Researcher: The target is a bacterial MaoC family dehydratase: MKSKKTFGVNLDKIQIGMQESYSCIITEEQVVKFAELSGDKNPIHLDEQYASKSRYKKRLAHGLFCASFFSAMFGTKLPGEGCVYANQKLYFKRPIYIGDMVEASIEVLKIDYAKKKVIFKTICRVKNKIAIDGEAEIFIP

The starting antibody Fv, numbered sequentially along each chain, is: VH: QVQLVESGAEVKKPGSSVKVSCKASGGTFSRYVISWVRQAPGRGLEWMGRFIQNKGKANYAQNFPGRVTITADKSTSTVYMELRSLTSDDTAVYYCARQESAPGAGVWGQGTMVTVSS VL: AIRMTQSPSTLSASVGDRVTITCRASQTVEKYLAWYQQKPGKAPKLLIYDAKKLHSGVPSRFSGSGSGTEFTLTISSLQPDDFATYYCQQNWSSKQFTFGQGTRLEIK

In silico complex, binder last:
């Protein structure tokens, strides 16, 4: 395990076009745990019989659970430790189902050096189609 | 303050390749994202790709599949664009352009004329 | 790729006129649109980024507006130096940062 650094993120190391990604298969266990943690126990996520009668026909992962992968990347990869997740716009374009392979990605769109803010494009894809779109504002104290 | 200076004009035969250089001065080279944009005579601007120096990676436009390579040499503050398998349709002025903090390209090289003829 | 369509293709105007050039994207590009001016034999110059922010040193008679799929560049009082070709470019999709086909602004 790397020794902890006390400096936090160096804004000078961040550049437009930098990207990070994270992929995982959405599991039933993850969705159940997120429902318990968040309190969002809507049967569309948890009850297969209920979901089978919906327009989606199968249980959905919570959109916010899938979007949480952006937070993991911001805090551990880019910019990394010490950044502040200040703002997020999300557009939920397509459903994400239990069993789907989700690719979450972040890309630096612009940097305000004076205000120490970085704007990221945030996207989740399933089968190369955008399921979640949006942008985030990250502050680097 | 920031300047981009491109290599000189070139005349090439079909089927060959060309490598244009773009030397940067001023500013902090490690922050530059260098894009390449071309313009055929009498035509519009066409984005070709960009190089992201801190990651050592490039994004390429899909209308040049497998034909473009963009690289950088930090020791000389120079970015290179190589275009392979040239045809007469590749006759154009090739510009490098620099972004730093916003998506728009605020600094441009003077352009390099590449002529492809037999 | 996101297609960018400018209108008009050619515009004739006189010094002092107010002119407007439009740019339409085939899908949303949010606010990530730039405008460039290009004179013959010269590299393009950035005028506007993020749809409406003036680049350093650009005269205030230039302004940009719009978001999503429709954008405009306006010159409030045309000057002799403004006769040029204008391009929009979307900076949203890193797959290909597409330019519009250009608008040639000519002296009447």
């Amino acid at each position: 395990m790397k020794s902890k650094k006390t400096f936090g993120v160096n804004l000078d190391k961040i550049q437009i076009g930098m990207q990070e990604s994270y992929s995982c298969i959405i599991t039933e266990e993850q969705v159940v745990k997120f429902a318990e943690l968040s309190g969002d126990k809507n049967p569309i996520h948890l009850d297969e019989q209920y979901a089978s009668k919906s327009r989606y026909k199968k249980r959905l992962a919570h959109g916010l659970f899938c979007a949480s992968f952006f937070s993991a990347m911001f805090g551990t990869k880019l910019p990394g430790e010490g950044c502040v997740y200040a703002n997020q716009k999300l557009y939920f374009k397509r459903p994400i189902y239990i069993g789907d392979m989700v690719e979450a990605s972040i890309e630096v769109l612009k940097i305000d050096y004076a205000k120490k803010k970085v704007i990221f494009k945030t996207i989740c894809r399933v089968k190369n189609k955008i399921a979640i779109d949006g942008e985030a504002e990250i502050f680097i104290p | 303050q920031v300047q981009l200076v491109e290599s000189g004009a070139e005349v090439k035969k079909p089927g060959s390749s060309v490598k244009v250089s773009c030397k940067a001065s001023g500013g902090t080279f490690s922050r530059y994202v260098i894009s390449w944009v071309r313009q055929a005579p009498g035509r519009g601007l066409e984005w070709m790709g960009r190089f992201i120096q801190n990651k050592g990676k490039a994004n390429y436009a899909q209308n040049f599949p497998g034909r473009v390579t963009i690289t950088a040499d930090k020791s000389t503050s120079t970015v290179y664009m190589e275009l392979r398998s040239l045809t007469s349709d590749d006759t154009a002025v090739y510009y490098c352009a620099r972004q730093e903090s916003a998506p728009g390209a605020g600094v441009w090289g003077q352009g390099t004329m590449v002529t492809v003829s037999s | 790729a996101i297609r960018m369509t400018q209108s008009p293709s050619t515009l004739s105007a006189s010094v002092g006129d107010r002119v407007t050039i439009t740019c339409r994207a085939s899908q949303t590009v949010e606010k990530y649109l730039a405008w460039y001016q290009q004179k013959p034999g010269k590299a393009p110059k950035l005028l506007i980024y993020d749809a409406k922010k003036l680049h350093s040193g650009v005269p205030s008679r230039f302004s940009g507006s719009g978001s999503g799929t429709e954008f405009t560049l306006t010159i409030s009082s045309l000057q002799p130096d403004d006769f040029a070709t204008y391009y929009c470019q979307q900076n949203w999709s890193s797959k290909q940062f597409t330019f519009g086909q250009g608008t040639r602004l000519e002296i009447k």

Modeller: Every structure and outcome here is a computed prediction, not a laboratory measurement.

Researcher: The first trial is E to R at light-chain position 30, where the glutamate grazes target Y91. What's the verdict?

Modeller: Favourable: predicted binding improves, and this becomes the incumbent. The arginine rests against target Y91 and forms a salt bridge with D133, which probably outweighs its closeness to target K93.

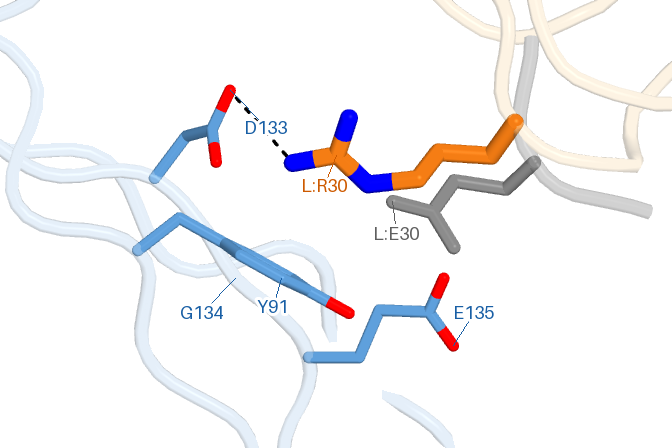
Light-chain E to R at position 30, old side chain gray and new orange, with target Y91, D133 and E135 in blue. Here and below, any dashes link polar atoms that lie close in one sampled model; the text counts only contacts that most of the models share.

Researcher: Next come S to R at heavy-chain 101, D to Y at light-chain 50 and N to Q at light-chain 91. The serine shares a backbone hydrogen bond with target I111 and touches Y113, the aspartate pairs with target K110, and the asparagine grazes target L109. Stronger binder, weaker binder, or no change?

Modeller: A weaker binder, as modelled. The arginine keeps the backbone bond, but the tyrosine gives up the salt bridge, one plausible cause.

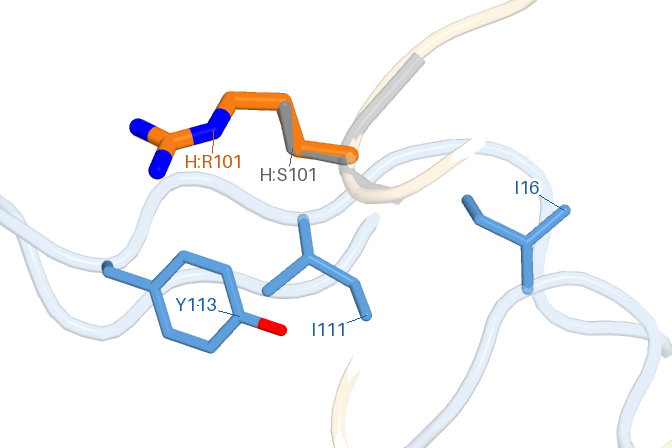
Heavy-chain S to R at position 101, with target I16, I111 and Y113.

Researcher: Take heavy-chain F to L at 29, R to K at 50 and S to G at 101. The phenylalanine has no stable target contact, the arginine pairs with target E107, and the serine bonds to target I111. Does recognition improve?

Modeller: No, predicted recognition worsens sharply. No reliable bound arrangement emerges, so contacts cannot tell us which mutation is responsible.

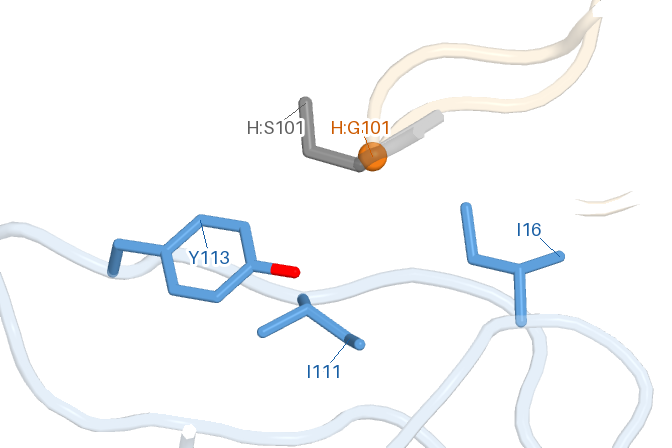
Heavy-chain S to G at position 101, with target I16, I111 and Y113.

Researcher: With V to P at heavy-chain 33, where valine lies against target Q15 and I16, does the antibody hold on as well?

Modeller: Yes, about as well in the prediction, so the incumbent stays. Proline covers the same residues, suggesting that either compact nonpolar side chain fits.

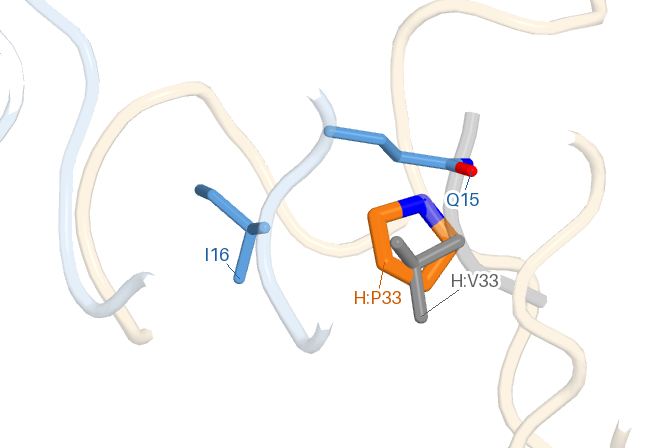
Heavy-chain V to P at position 33, with target Q15 and I16.

Researcher: Does R to E at heavy-chain 50, the salt-bridge partner of target E107, strengthen binding?

Modeller: No, predicted binding gets far weaker. The glutamate makes no lasting target contact. It loses the bridge and probably repels target E107.

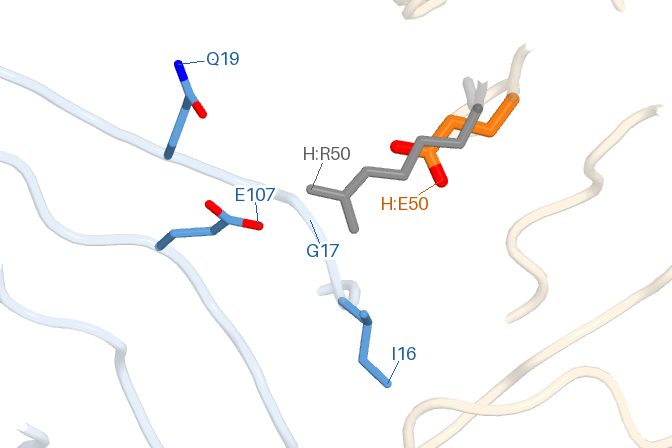
Heavy-chain R to E at position 50, with target Q19 and E107.

Researcher: What's the verdict on heavy-chain R to T at 31 and S to F at 101, plus light-chain D to Y at 50? The old residues bond to target D12, I111 and K110 respectively, and the first two touch Y113.

Modeller: Unfavourable, with much weaker predicted binding. The antibody cannot be placed with confidence. Removing charged partners on both chains may contribute.

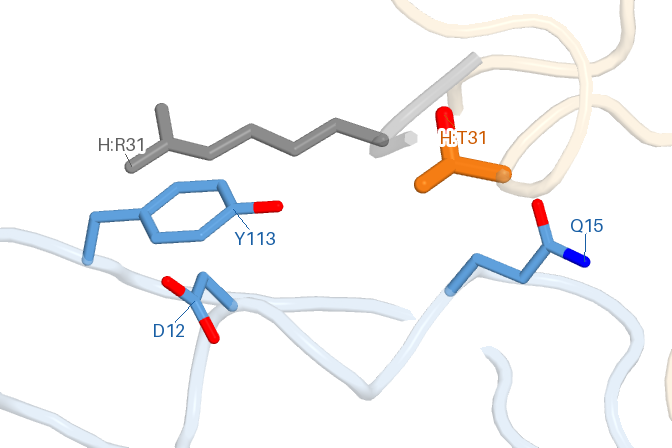
Heavy-chain R to T at position 31, with target D12, Q15 and Y113.

Researcher: Now heavy-chain R to N at 50 joins light-chain R to K at 30, D to A at 50 and F to G at 97. The first three pair with target E107, D133 and K110, while the phenylalanine lacks a stable target contact. Stronger, weaker, or no change?

Modeller: Far weaker by prediction, with no trustworthy pose. Lost salt bridges could explain it, as could a loop loosened by glycine.

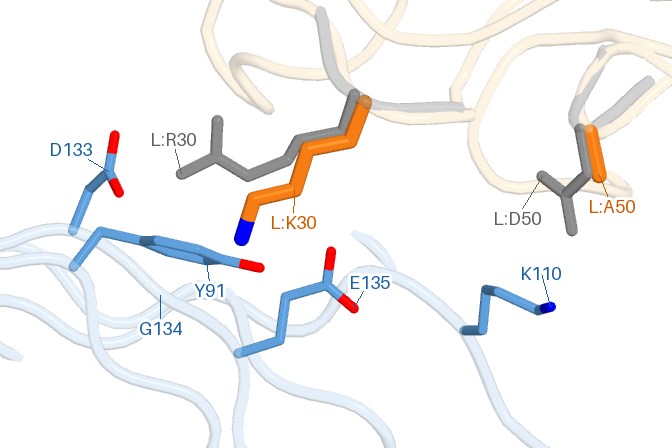
Light-chain R to K at 30 and D to A at 50, overlaid on the incumbent's pose, with target Y91, K110 and D133.

Researcher: Consider heavy-chain K to R at 55 and A to S at 102, with light-chain S to N at 93. The lysine pairs with target E20, the alanine skims target I16 and K110, and the serine skims target K121. Is recognition improved?

Modeller: Yes, modelled recognition improves, and all three carry forward. The arginine keeps the bridge, leans on target M18 and hydrogen-bonds to the Q19 backbone, while the other two remain peripheral. Its broad guanidinium group may explain the gain, though it isn't tested alone.

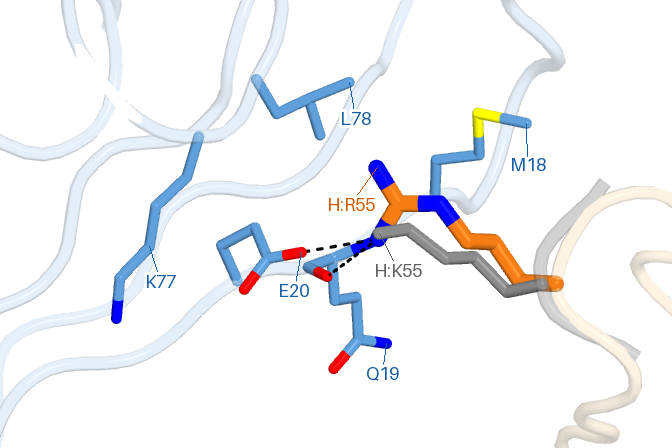
Heavy-chain K to R at position 55, with target M18, Q19 and E20.

Researcher: Next are heavy-chain S to G at 30 and Y to D at 32, with light-chain Y to Q at 32 and S to T at 94. The originals hydrogen-bond to target D12, Q15, E135 and E107 respectively, and the light-chain tyrosine also covers target L109 and K110. Does this variant hold on as well?

Modeller: No, it is predicted to hold on less well. The aspartate and threonine keep their bonds, but the glycine loses its own and the glutamine only brushes target K110. Losing the light-chain aromatic packing is a likely cost.

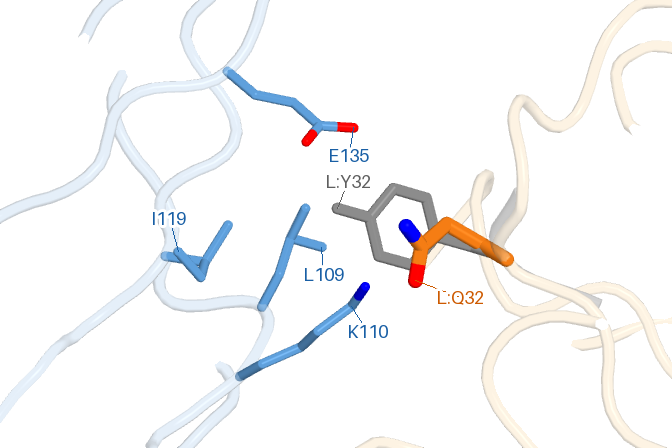
Light-chain Y to Q at position 32, with target L109, K110 and E135.

Researcher: Do heavy-chain V to D at 33, S to H at 101 and P to S at 103 strengthen binding? The valine touches target Q15, the serine meets target I111 and Y113, and the proline skims target I16, L109 and K110.

Modeller: No, computed binding gets much weaker, with no dependable pose. Burying a charge in the valine's place might hurt, but the causes can't be separated.

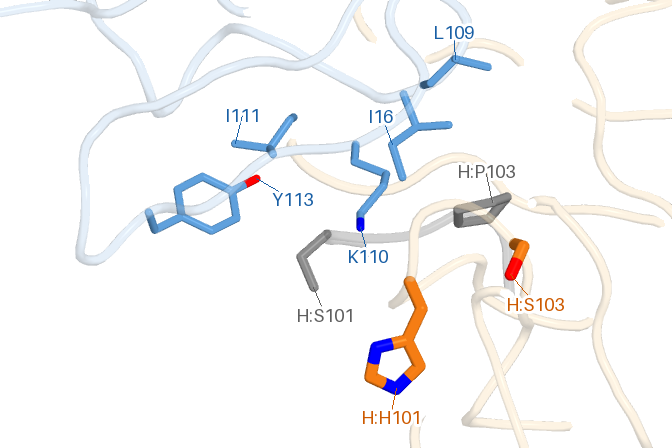
Heavy-chain S to H at 101 and P to S at 103, overlaid on the incumbent's pose, with target K110, I111 and Y113.

Researcher: What's the verdict on heavy-chain S to Y at 30, R to T at 50 and S to K at 101? These positions bond to target D12, E107 and I111 respectively.

Modeller: Unfavourable, with far weaker expected binding and an uncertain pose. Target E107 again loses its charged partner, though the two bulkier side chains may also matter.

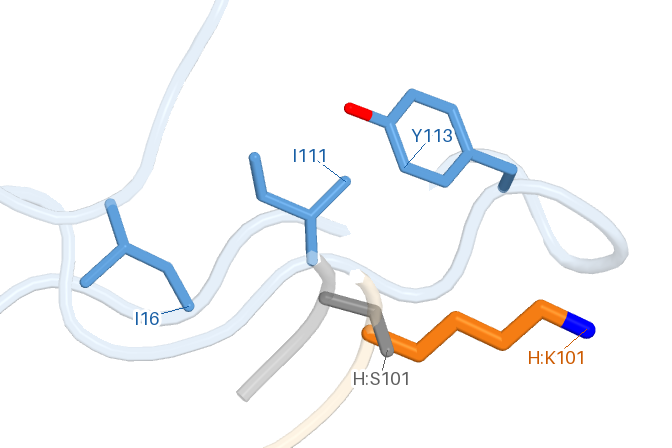
Heavy-chain S to K at position 101, with target I16, I111 and Y113.

Researcher: Sort N to L at heavy-chain 54 as stronger, weaker or unchanged. The asparagine hydrogen-bonds to target K13 and Q15 and touches M18.

Modeller: Essentially unchanged in the prediction, so it isn't kept. Leucine retains the backbone bond to target Q15 and nestles against K13, Q15 and M18. Packing apparently offsets the lost side-chain bonds.

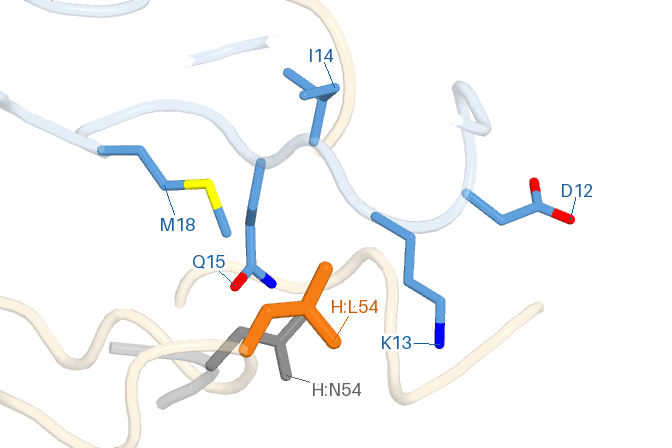
Heavy-chain N to L at position 54, with target K13, Q15 and M18.

Researcher: Does P to N at heavy-chain 103 improve recognition? The proline lightly contacts target I16, L109 and K110.

Modeller: No, predicted recognition is about the same, and the incumbent stands. Asparagine only brushes target I16 and L109, so neither side chain seems to contribute much.

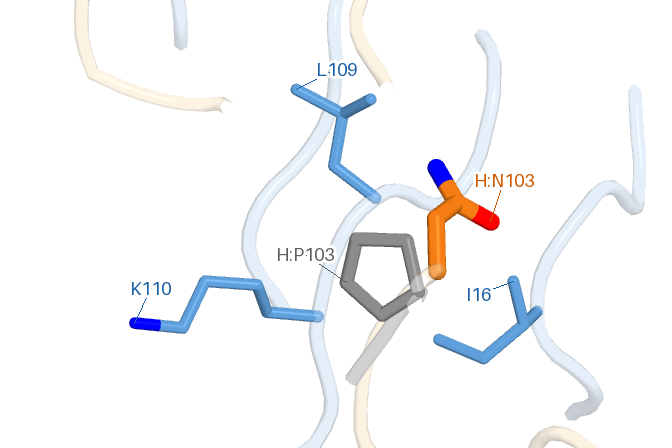
Heavy-chain P to N at position 103, with target I16, L109 and K110.

Researcher: Now combine heavy-chain Q to P at 53, N to L at 54, P to N at 103 and G to A at 104. The first two hydrogen-bond to target Q15, the third grazes the target, and the glycine has no stable contact. Does it hold on as well?

Modeller: Yes, and even better by prediction, making it the incumbent. Leucine again lies against target K13, Q15 and M18, while the others make little or no contact. The contacts don't explain the gain, although proline and alanine might stiffen their loops.

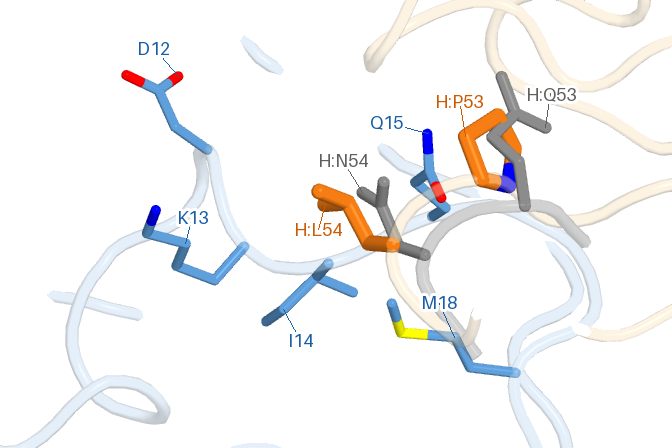
Heavy-chain N to L at 54 and Q to P at 53, with target K13, Q15 and M18.

Researcher: Take heavy-chain P to E at 53, R to D at 55 and N to L at 103, plus light-chain R to N at 30. The arginines pair with target E20 and D133, while the others skim the target. Does binding strengthen?

Modeller: No, modelled binding gets weaker. Leucine gains packing against target L109, but both salt bridges disappear, as does the bond from heavy-chain S101 to target I111. Aspartate near target E20 probably adds repulsion.

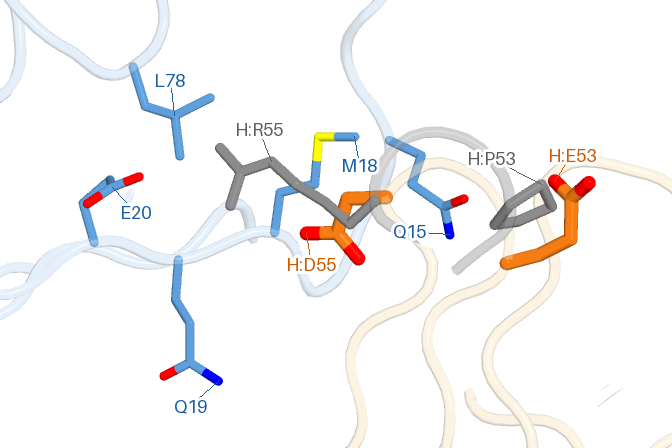
Heavy-chain R to D at 55 and P to E at 53, with target Q15, M18 and E20.

Researcher: What's the verdict on heavy-chain R to K at 55 and S to Y at 101, with light-chain K to R at 53 and N to F at 93? The arginine engages target M18, Q19 and E20, the serine bonds to target I111, the lysine sits near target K110, and the asparagine grazes target K121.

Modeller: Unfavourable, with much weaker predicted binding. Heavy-chain K55 keeps the bridge but loses target Q19, and the new light-chain residues contact little. The tyrosine loses the bond to target I111 while heavy-chain S102 bonds to target L109, suggesting a displaced loop.

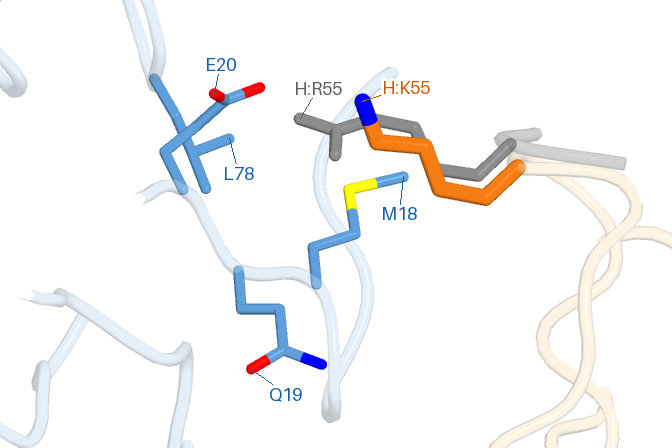
Heavy-chain R to K at position 55, with target M18, Q19 and E20.

Researcher: Is P to Q at heavy-chain 53, where proline brushes target Q15, stronger, weaker or unchanged?

Modeller: No real change is predicted, so proline stays. Glutamine restores a backbone bond to target Q15. Proline therefore seems unnecessary for the earlier gain.

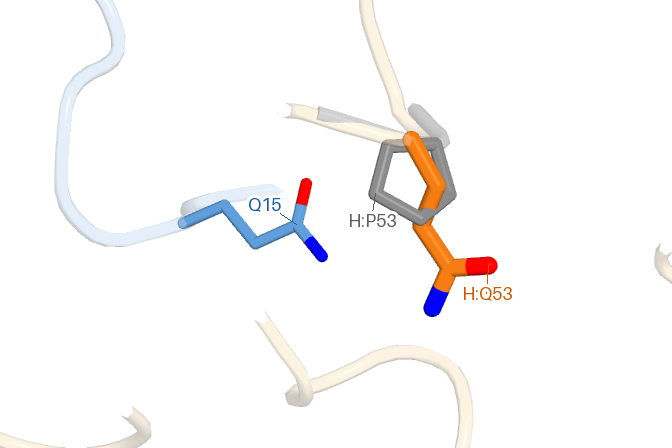
Heavy-chain P to Q at position 53, with target Q15.

Researcher: Which design is best overall?

Modeller: The incumbent, with a confidently modelled interface and far better predicted binding than the start. It carries heavy-chain P53, L54, R55, S102, N103 and A104, plus light-chain R30 and N93: VH: QVQLVESGAEVKKPGSSVKVSCKASGGTFSRYVISWVRQAPGRGLEWMGRFIPLRGKANYAQNFPGRVTITADKSTSTVYMELRSLTSDDTAVYYCARQESSNAAGVWGQGTMVTVSS VL: AIRMTQSPSTLSASVGDRVTITCRASQTVRKYLAWYQQKPGKAPKLLIYDAKKLHSGVPSRFSGSGSGTEFTLTISSLQPDDFATYYCQQNWNSKQFTFGQGTRLEIK

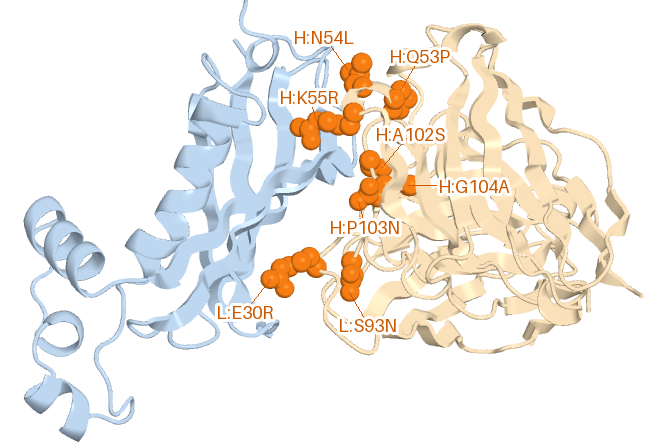
The final complex, target pale blue and binder pale orange, with side chains that differ from the start as orange spheres.

Researcher: What does this target want from a binder?

Modeller: The predictions favour arginines facing its acidic residues: heavy-chain R31, R50 and R55 against target D12, E107 and E20, and light-chain R30 against target D133. Single mutations support only heavy-chain R50 and light-chain R30 directly. Light-chain D50 supplies the opposite charge for target K110.

They also favour aromatic light-chain Y32 and W92 over target L109 and E135, and nonpolar heavy-chain V33, I52 and L54 around target Q15, although proline at 33 and asparagine at 54 are tolerated.

Avoid removing or reversing the paired charges, or stripping the aromatic packing. Keep heavy-chain S101 and its backbone bond to target I111, since every variant replacing that serine fares worse in the predictions, though always alongside other mutations.